# Substitutions in an antibody Fv against an Lrp/AsnC ligand-binding domain

Target, an Lrp/AsnC ligand binding domain-containing protein from Paracoccaceae: MTNLVFVQLRCRPGTTYKVAEQILLKEVHSELYSTSGDYDLIMKLYVPEGEDTGKFINGILADVTELERSLTTMTFKAF

Starting Fv: VH: DVKLQESGGGSVKLGGSLKLSCVVSGFTFSEHFMSWVRQTPEKRLELVAVITFLLNQTYYPDNVKGRFTISRDNAENTLYLQMSSLKSEDTALYYCARGDQFQPGFAYWGQGTSVTVSS VL: DIQLTQSPASLAVSLGQRATISCRASQSVSLASYNLLHWYQHKPGQPPKLLIKYASTLVSGVPARFSGSGSGTDFTLNIHPVEEEDTATYYCQHSYKLPYTFGGGTKLEIK

Co-folded model of the target and the binder:
Amino acid sequence: MTNLVFVQLRCRPGTTYKVAEQILLKEVHSELYSTSGDYDLIMKLYVPEGEDTGKFINGILADVTELERSLTTMTFKAF
Amino acid sequence: DVKLQESGGGSVKLGGSLKLSCVVSGFTFSEHFMSWVRQTPEKRLELVAVITFLLNQTYYPDNVKGRFTISRDNAENTLYLQMSSLKSEDTALYYCARGDQFQPGFAYWGQGTSVTVSS
Amino acid sequence: DIQLTQSPASLAVSLGQRATISCRASQSVSLASYNLLHWYQHKPGQPPKLLIKYASTLVSGVPARFSGSGSGTDFTLNIHPVEEEDTATYYCQHSYKLPYTFGGGTKLEIK
């Protein structure tokens, strides 16, 4: 298992940039993209060594407004 | 190469106004947070203003809120700081700054433009 | 606003020795274990130069004699061995939340 995770975010309609700016201001993501489909953003995160992944993600997202849903994808092996 | 060049500084009386400019090059200006940071005569560094790039939201510390306005003109690659109701404590060297990549912060700085507020 | 208190306000260090500069925050500037505290070098006539980001990550091109450590509220910048060109004022700065603030600075002189 690697320390890399991807988090997809679904935002209230019309609020994608508002959510994106909140994430950008935290300065904890590696990459952030707007996306098509069921989700509006995907962010790439490296979870700090020794940190619980769920607590880390919740710590980032807990005060993000206009967020409807998130989906965290853990990674296991890099090729 | 990232370049930031401030201008518009000078001497101004208490209560006066002054508009600073920062012309940038070497990066896609419209995709970056921009900030003004000042160094006081006592050598303290203070954030003055931040402007975002997606929604052009602005942030100010309390001591300048309501008196200073940060703005940007993406077509001219220029950041502005409109200062009004100037006080003696606004005397400083004013820097234009950019964060690293798409993040806020102060990875790149200009050379600064000097503002002196006198009675 | 988060206050950053640096100590000492100034120090003089012999060439080749270690300089240690402390920064204490009025509240944690860590998001979990992720430290949103950065160090700058400021020489007269030049803009500030970012040395260390995220408490301990050395910026590309910065000499390895600079190092940083700490978490939460207590952070340290170390310079070892100190060289003549290190004469400058050093600032810590947090990016935990707006407004970002700076420490009061530490002036380093080489004896």
């Amino acid at each position: 298992m690697t320390n890399l995770v991807f988090v997809q975010l679904r935002c209230r309609p019309g609020t994608t940039y508002k959510v994106a700016e909140q994430i950008l201001l935290k300065e904890v993501h590696s990459e952030l993209y707007s996306t098509s489909g069921d989700y509006d953003l995907i962010m790439k995160l490296y979870v700090p060594e020794g940190e619980d992944t769920g607590k880390f993600i919740n710590g980032i997202l807990a005060d993000v407004t206009e967020l409807e849903r998130s989906l965290t994808t853990m990674t296991f092996k890099a090729f | 190469d990232v370049k930031l060049q401030e201008s518009g500084g000078g001497s101004v009386k208490l209560g006066g106004s002054l508009k600073l400019s920062c012309v940038v090059s070497g990066f896609t200006f419209s995709e970056h947070f921009m900030s003004w940071v000042r160094q006081t005569p006592e050598k303290r560094l203070e954030l003055v203003a931040v402007i975002t790039f997606l929604l052009n939201q602005t942030y100010y510390p309390d001591n300048v809120k309501g008196r200073f306005t940060i703005s940007r003109d993406n077509a001219e690659n220029t950041l502005y700081l409109q200062m009004s109701s100037l006080k003696s404590e606004d005397t400083a060297l004013y820097y234009c700054a950019r964060g690293d990549q798409f993040q806020p912060g102060f990875a790149y700085w200009g050379q600064g433009t000097s503002v002196t507020v006198s009675s | 606003d988060i206050q950053l208190t640096q100590s000492p306000a100034s120090l003089a260090v012999s060439l080749g020795q270690r300089a240690t500069i402390s920064c204490r925050a009025s509240q944690s500037v860590s998001l979990a274990s992720y430290n949103l505290l950065h160090w700058y070098q400021h020489k007269p006539g030049q803009p500030p130069k970012l040395l260390i980001k995220y408490a301990s990550t050395l910026v590309s091109g910065v000499p390895a004699r600079f190092s940083g450590s700490g978490s939460g509220t207590d952070f340290t910048l170390n310079i070892h061995p100190v060289e003549e060109e290190d004469t400058a004022t050093y600032y810590c700065q947090h990016s935990y939340k707006l407004p970002y603030t700076f420490g009061g600075g530490t002036k380093l002189e080489i004896k």

The site centres on a target helix bearing Tyr17, Lys18, Glu21, Leu24 and Leu25, followed by a loop with Glu27 and Val28. CDR-H2 lies against the helix, CDR-H3 reaches Glu27, and CDR-L1 meets Val28, Glu51 and Phe56.

Binder residues are marked VH or VL and numbered sequentially along each chain; unmarked residues are the target's. All structures and binding effects are model predictions rather than experimental findings. Each mutant is compared with the parent sequence, the best design so far.

## VH Leu55 to Met, VL Leu36 to Met

With both methionines, predicted affinity holds about steady. VH Met55, similarly aliphatic, keeps leucine's packing on Tyr17, Lys18 and Glu21. VL Met36 reaches Val28, while VL Ser95 loses its hydrogen bond to Glu27. The parent sequence stays.

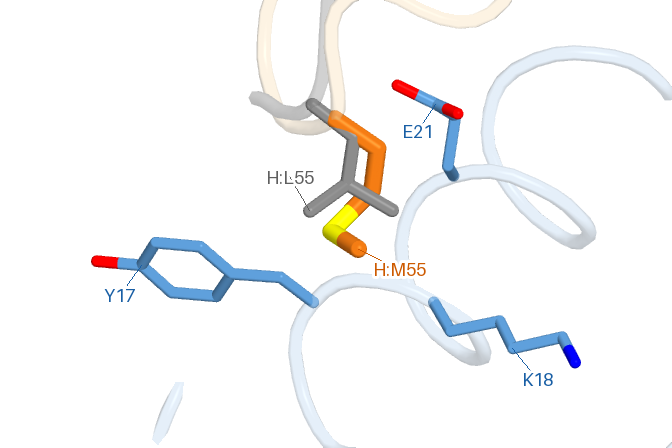
VH Leu55 to Met beside Tyr17, Lys18 and Glu21, with the old side chain gray, the new orange and target residues blue. Each close-up shows one of several predicted models, with close polar atoms joined by dashes; some don't hold up in repeat predictions, and the text doesn't count them.

## VH Gln57 to Thr, VL Leu36 to Arg

The computed binding call is greatly improved. Both old residues only graze the target. VH Thr57 now hydrogen-bonds to Glu21, although VH Leu54 loses its backbone bond there. VL Arg36 bonds to the Lys26 backbone and packs on Glu27. Hydrogen-bond donors plausibly suit these oxygen-rich spots, and the pair enters the parent sequence.

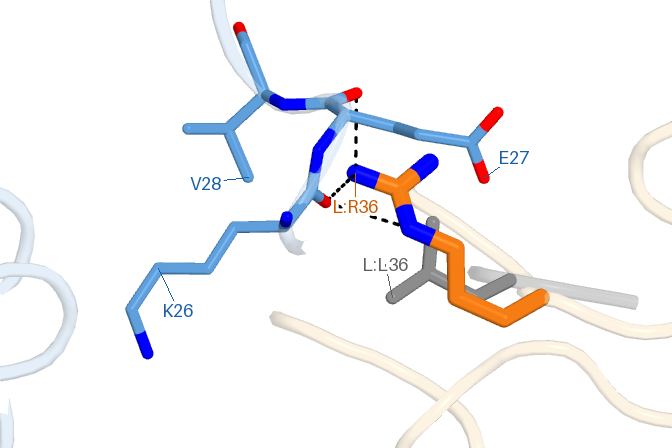
VL Leu36 to Arg near Lys26, Glu27 and Val28.

## VL Ala32 to Pro, VL Leu98 to Val

This mutant performs worse than the parent sequence in the model. VL Pro32 trades alanine's contact with Glu51 for Phe56. The shorter VL Val98 no longer reaches Leu25, perhaps costing hydrophobic burial.

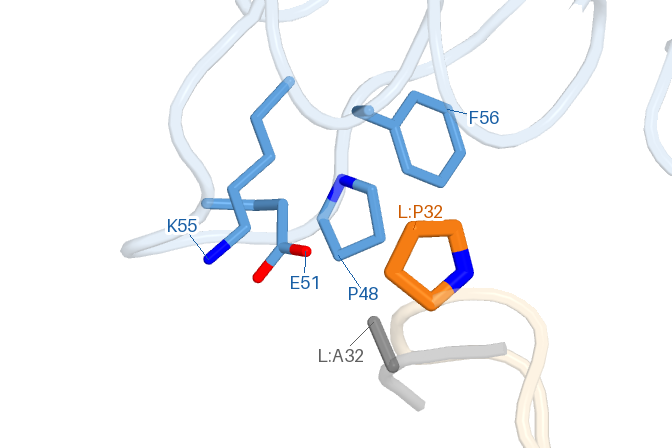
VL Ala32 to Pro among Pro48, Glu51, Lys55 and Phe56.

## VH Phe33 to Leu, VL Ser95 to Arg, VL Tyr100 to Asn

Versus the parent sequence, this mutant is predicted to bind worse. VL Arg95 replaces a hydrogen bond to Glu27 with a salt bridge. However, VH Leu33 holds only Leu24 where phenylalanine also covers Leu25, and VH Pro104 and VL Asn100 slip off Leu25 too. Uncovering that leucine may outweigh the charge pairing.

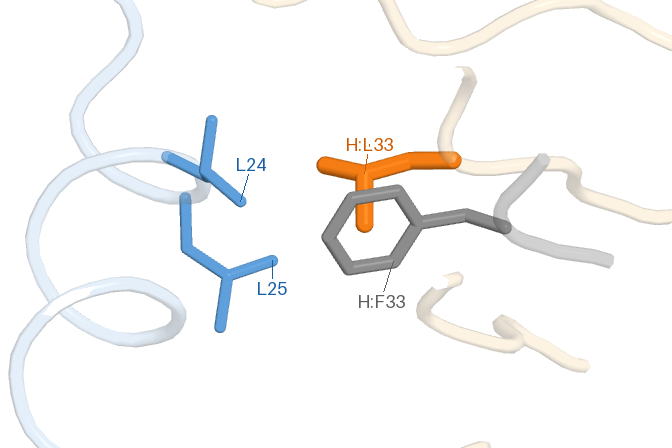
VH Phe33 to Leu against Leu24 and Leu25.

## VH Leu55 to Tyr, VH Thr57 to Asn, VH Pro104 to Leu

Together these substitutions sharply loosen predicted binding. The original residues supply packing on the helix and a hydrogen bond to Glu21. The mutant has no reliable pose, so the cause cannot be traced.

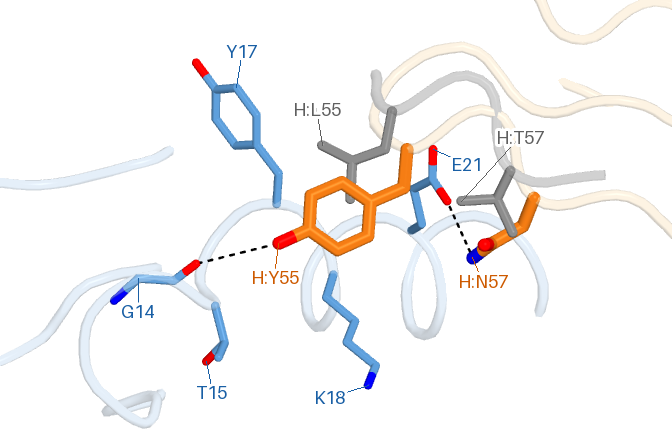
VH Leu55 to Tyr and VH Thr57 to Asn near Gly14, Thr15, Tyr17, Lys18 and Glu21.

## VH Thr52 to Ser, VH Leu55 to Phe, VL Ala32 to Asp

Should the binder carry these changes, its expected affinity falls steeply. No dependable complex emerges. Serine lacks the methyl of VH Thr52, which packs on and bonds to Glu21, and VL Asp32 puts an acid where alanine touches Glu51. Either could contribute, as could the new ring.

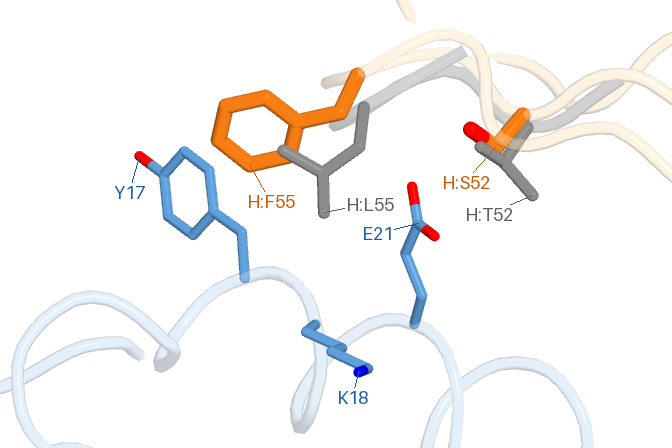
VH Leu55 to Phe and VH Thr52 to Ser, laid onto the parent pose by Tyr17, Lys18 and Glu21.

## VH Tyr59 to Asp, VH Phe102 to Tyr

Here the modelled binding is weakened. VH Asp59 gives up tyrosine's packing on Leu25, and VH Pro104 also leaves that residue. VH Tyr102 merely shifts a glancing contact from Leu24 to Ser30. Lost cover on Leu25 is again a plausible cost.

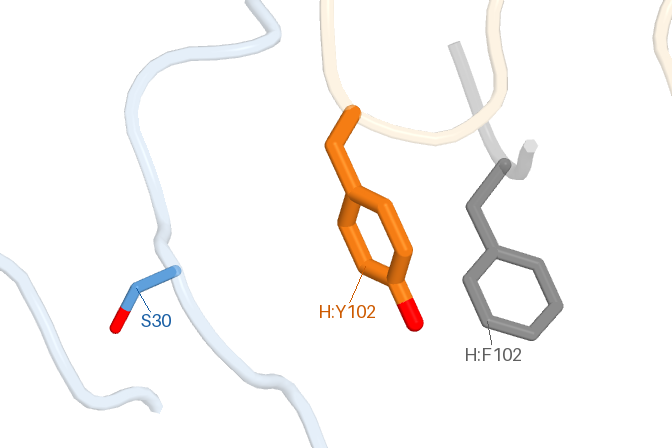
VH Phe102 to Tyr near Ser30, with the old binder laid onto the new pose.

## VH Phe33 to Trp, VH Leu55 to Phe, VL Leu98 to Met

Against the target, this mutant is computed to perform far worse. All the replaced residues pack on the helix. Larger rings may crowd it, but the pose is too uncertain to tell.

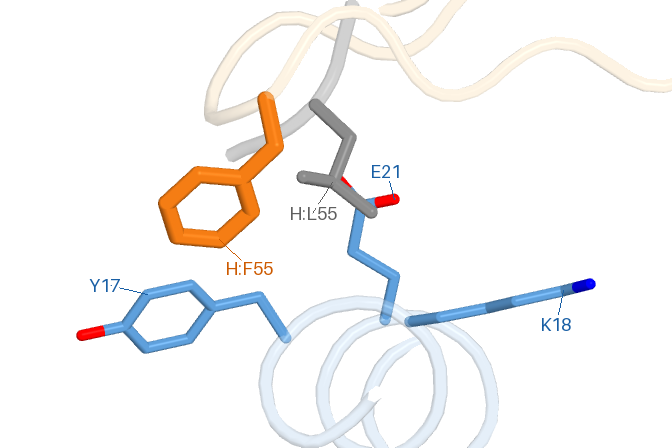
VH Leu55 to Phe beside Tyr17, Lys18 and Glu21.

## VL Ser30 to Glu, VL Leu31 to Tyr

This pair is predicted to bind better than the parent sequence. VL Leu31 packs on Ile60, whereas VL Tyr31 packs on Lys26 and Val28 and hydrogen-bonds to Lys26. A ring with a polar tip seems suited to this mixed surface, though the substitution is not tested alone. Neither residue at VL 30 makes steady contact. Both changes are carried forward.

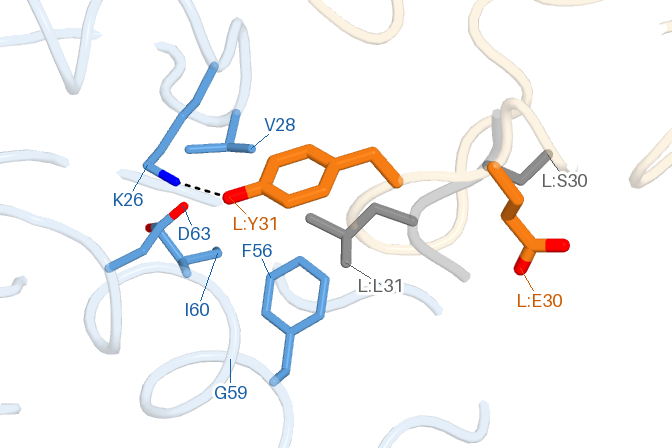
VL Leu31 to Tyr and VL Ser30 to Glu near Lys26, Val28, Phe56, Gly59, Ile60 and Asp63.

## VH Asp100 to Glu, VH Phe102 to Arg, VH Gln103 to Asn

Engineered into CDR-H3, these substitutions tighten modelled binding. VH Asn103 packs on Glu27, which glutamine only brushes, while VH Pro104 loses that contact. VH Glu100 stays off the target and VH Arg102 still just skims Leu24. These small shifts do not clearly explain the gain. The mutant becomes the parent sequence.

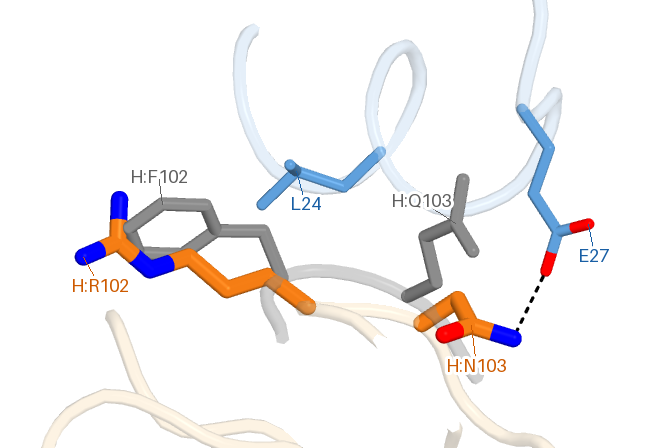
VH Gln103 to Asn and VH Phe102 to Arg near Leu24 and Glu27.

## VH Phe53 to Tyr, VL Tyr31 to Val

With this pair, predicted affinity drops steeply. VH Tyr53 still packs on Leu24, but VL Val31 loses Lys26 entirely and scarcely reaches Val28. That loss is the visible suspect, although the extra hydroxyl beside Leu24 may also matter.

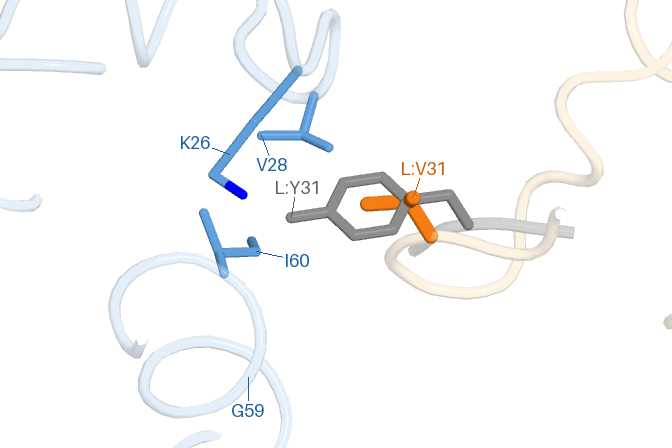
VL Tyr31 to Val near Lys26, Val28, Gly59 and Ile60.

## VH Phe53 to Leu, VH Leu54 to Val

The computed call is weaker binding. VH Leu53 retains Leu24. VH Val54 keeps Tyr17 and gains a backbone bond to Glu21, but loses leucine's packing on Ala20 and Glu21, and VH Thr57 loses its hydrogen bond. Valine may be too short here.

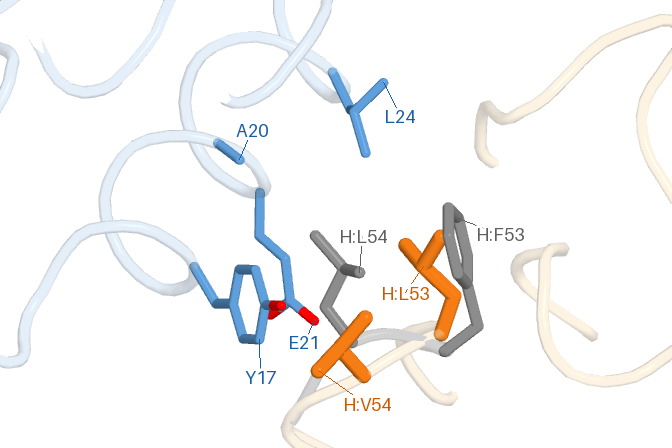
VH Leu54 to Val and VH Phe53 to Leu along Tyr17, Ala20, Glu21 and Leu24.

## VH Leu54 to Ile, VH Pro104 to Arg

This mutant fares worse than the parent sequence in the prediction. VH Ile54 trades Glu21 for Leu24. VH Arg104 packs on Glu27 and makes a backbone hydrogen bond with it, but abandons proline's contact with Leu25. The new bond apparently does not repay the altered packing.

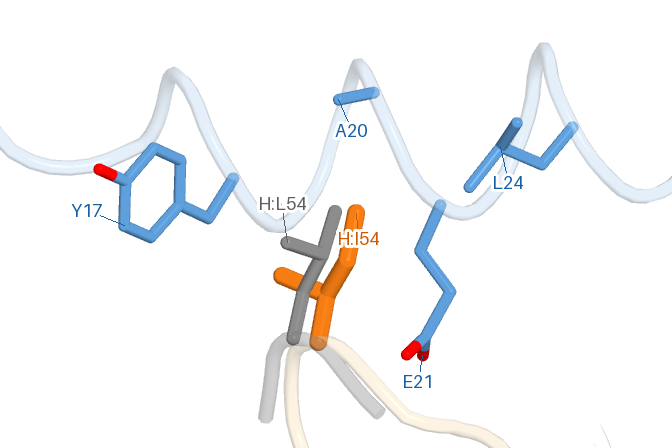
VH Leu54 to Ile along Tyr17, Ala20, Glu21 and Leu24.

## VH Leu54 to Asn, VH Arg102 to Ser, VL Ser33 to Val

Versus the parent sequence, this mutant is expected to bind far worse. Its placement is uncertain. Chemically, VH Asn54 puts an amide where leucine meets Tyr17 and Ala20, and VL Val33 lacks the hydroxyl with which serine can bond to Glu51.

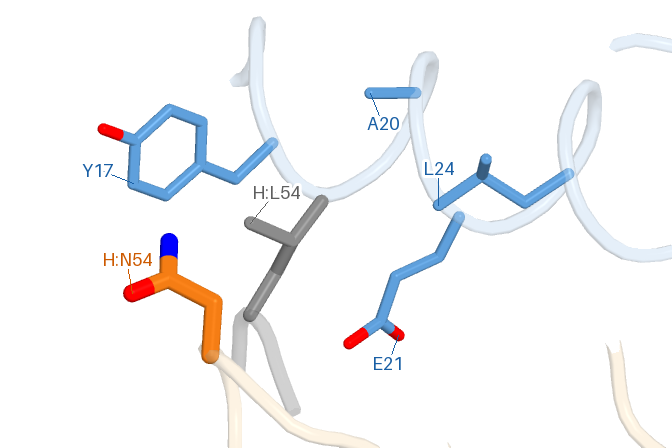
VH Leu54 to Asn, laid onto the parent pose by Tyr17, Ala20, Glu21 and Leu24.

## VH Asn103 to Glu, VL Ser33 to Phe, VL Tyr100 to Ile

These substitutions greatly loosen predicted binding. VH Glu103 brings a negative charge close to Glu27, probably repelling it. VL Phe33 adds packing on Phe56 but forfeits the hydrogen bond to Glu51, and VL Ile100 loses a faint contact with Leu25.

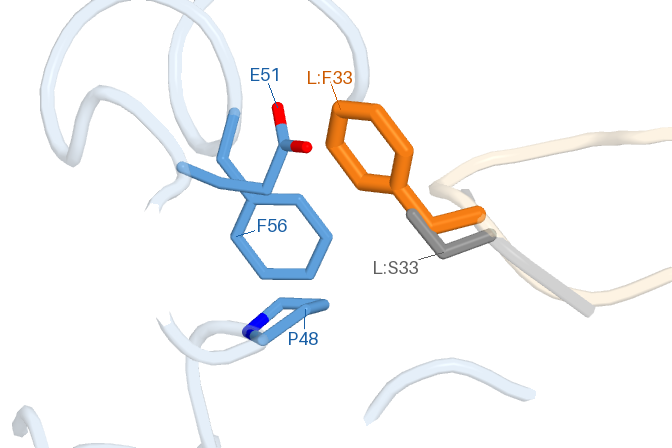
VL Ser33 to Phe among Pro48, Glu51 and Phe56.

## VH Leu55 to Lys, VH Pro104 to Asn

Should the binder carry both, its modelled affinity falls sharply. VH Lys55 loses Lys18 and forms no salt bridge with Glu21. VH Asn104 leaves Leu25 for Glu27, while VH Asn103 and VL Tyr54 lose their contacts with that glutamate. Polar side chains seem poor replacements for this nonpolar packing.

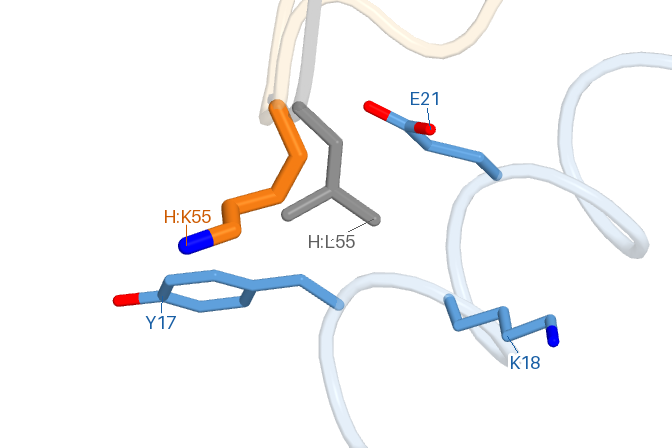
VH Leu55 to Lys beside Tyr17, Lys18 and Glu21.

## VH Leu54 to Phe, VH Leu55 to His, VL Ala32 to Lys

Computed binding is greatly weakened. Rings replace the leucines on the helix, and a long, charged side chain replaces VL Ala32, which now rests on Phe56 and Ile60. Without a trustworthy pose, their effects cannot be separated.

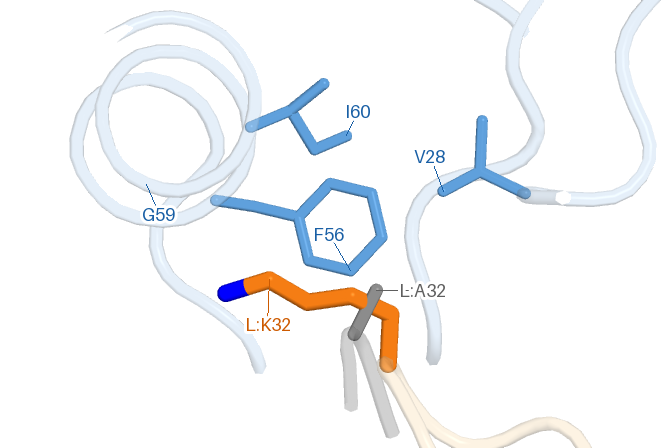
VL Ala32 to Lys near Val28, Phe56, Gly59 and Ile60.

## VH Leu55 to Val, VL Tyr31 to Arg

Against the target, this mutant is predicted to perform worse. VH Val55 loses both packing and backbone bonding with Glu21. VL Arg31 keeps Val28 and bonds to the Lys26 backbone, but sets a positive charge near that lysine, a likely penalty that tyrosine avoids.

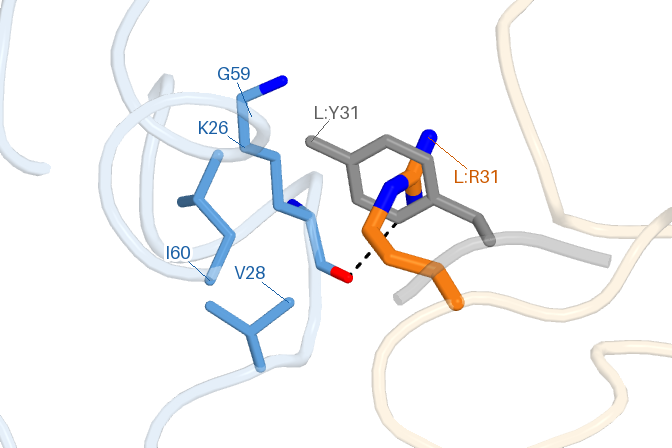
VL Tyr31 to Arg near Lys26, Val28, Gly59 and Ile60.

## The resulting design and its site

The best design carries VH Thr57, Glu100, Arg102 and Asn103, with VL Glu30, Tyr31 and Arg36. It is predicted to bind far better than the starting Fv, with a confidently modelled interface.

Final Fv: VH: DVKLQESGGGSVKLGGSLKLSCVVSGFTFSEHFMSWVRQTPEKRLELVAVITFLLNTTYYPDNVKGRFTISRDNAENTLYLQMSSLKSEDTALYYCARGEQRNPGFAYWGQGTSVTVSS VL: DIQLTQSPASLAVSLGQRATISCRASQSVEYASYNRLHWYQHKPGQPPKLLIKYASTLVSGVPARFSGSGSGTDFTLNIHPVEEEDTATYYCQHSYKLPYTFGGGTKLEIK

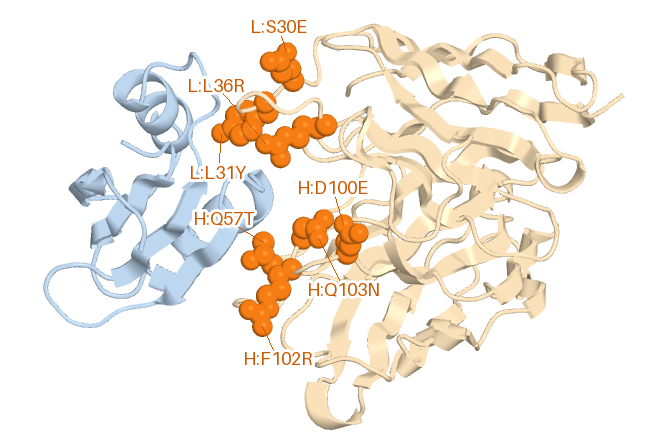
The final complex, with the target pale blue, the binder pale orange and side chains that differ from the start as orange spheres.

Because substitutions come in groups, preferences at single positions remain inferences. On the helix, the predictions favor leucines at VH 54 and 55 over Tyr17, Lys18 and Ala20, with methionine apparently tolerated at VH 55. They favor threonines at VH 52 and 57 bonding to Glu21, and nonpolar cover for Leu24 and Leu25 from VH Phe33, Phe53 and Pro104.

Beyond the helix, they favor VL Tyr31 on Lys26 and Val28, VL Arg36 bonding to the backbone of Lys26 and Glu27, and neutral, polar VH Asn103 and VL Tyr54 at Glu27. Small residues fit the edge, with VL Ala32 on Phe56 and Ile60 and VL Ser33 bonding to Glu51.

The predictions disfavor rings, polar groups or beta-branched side chains at VH 54 and 55, uncovering Leu25, and placing like charges beside Lys26 or Glu27.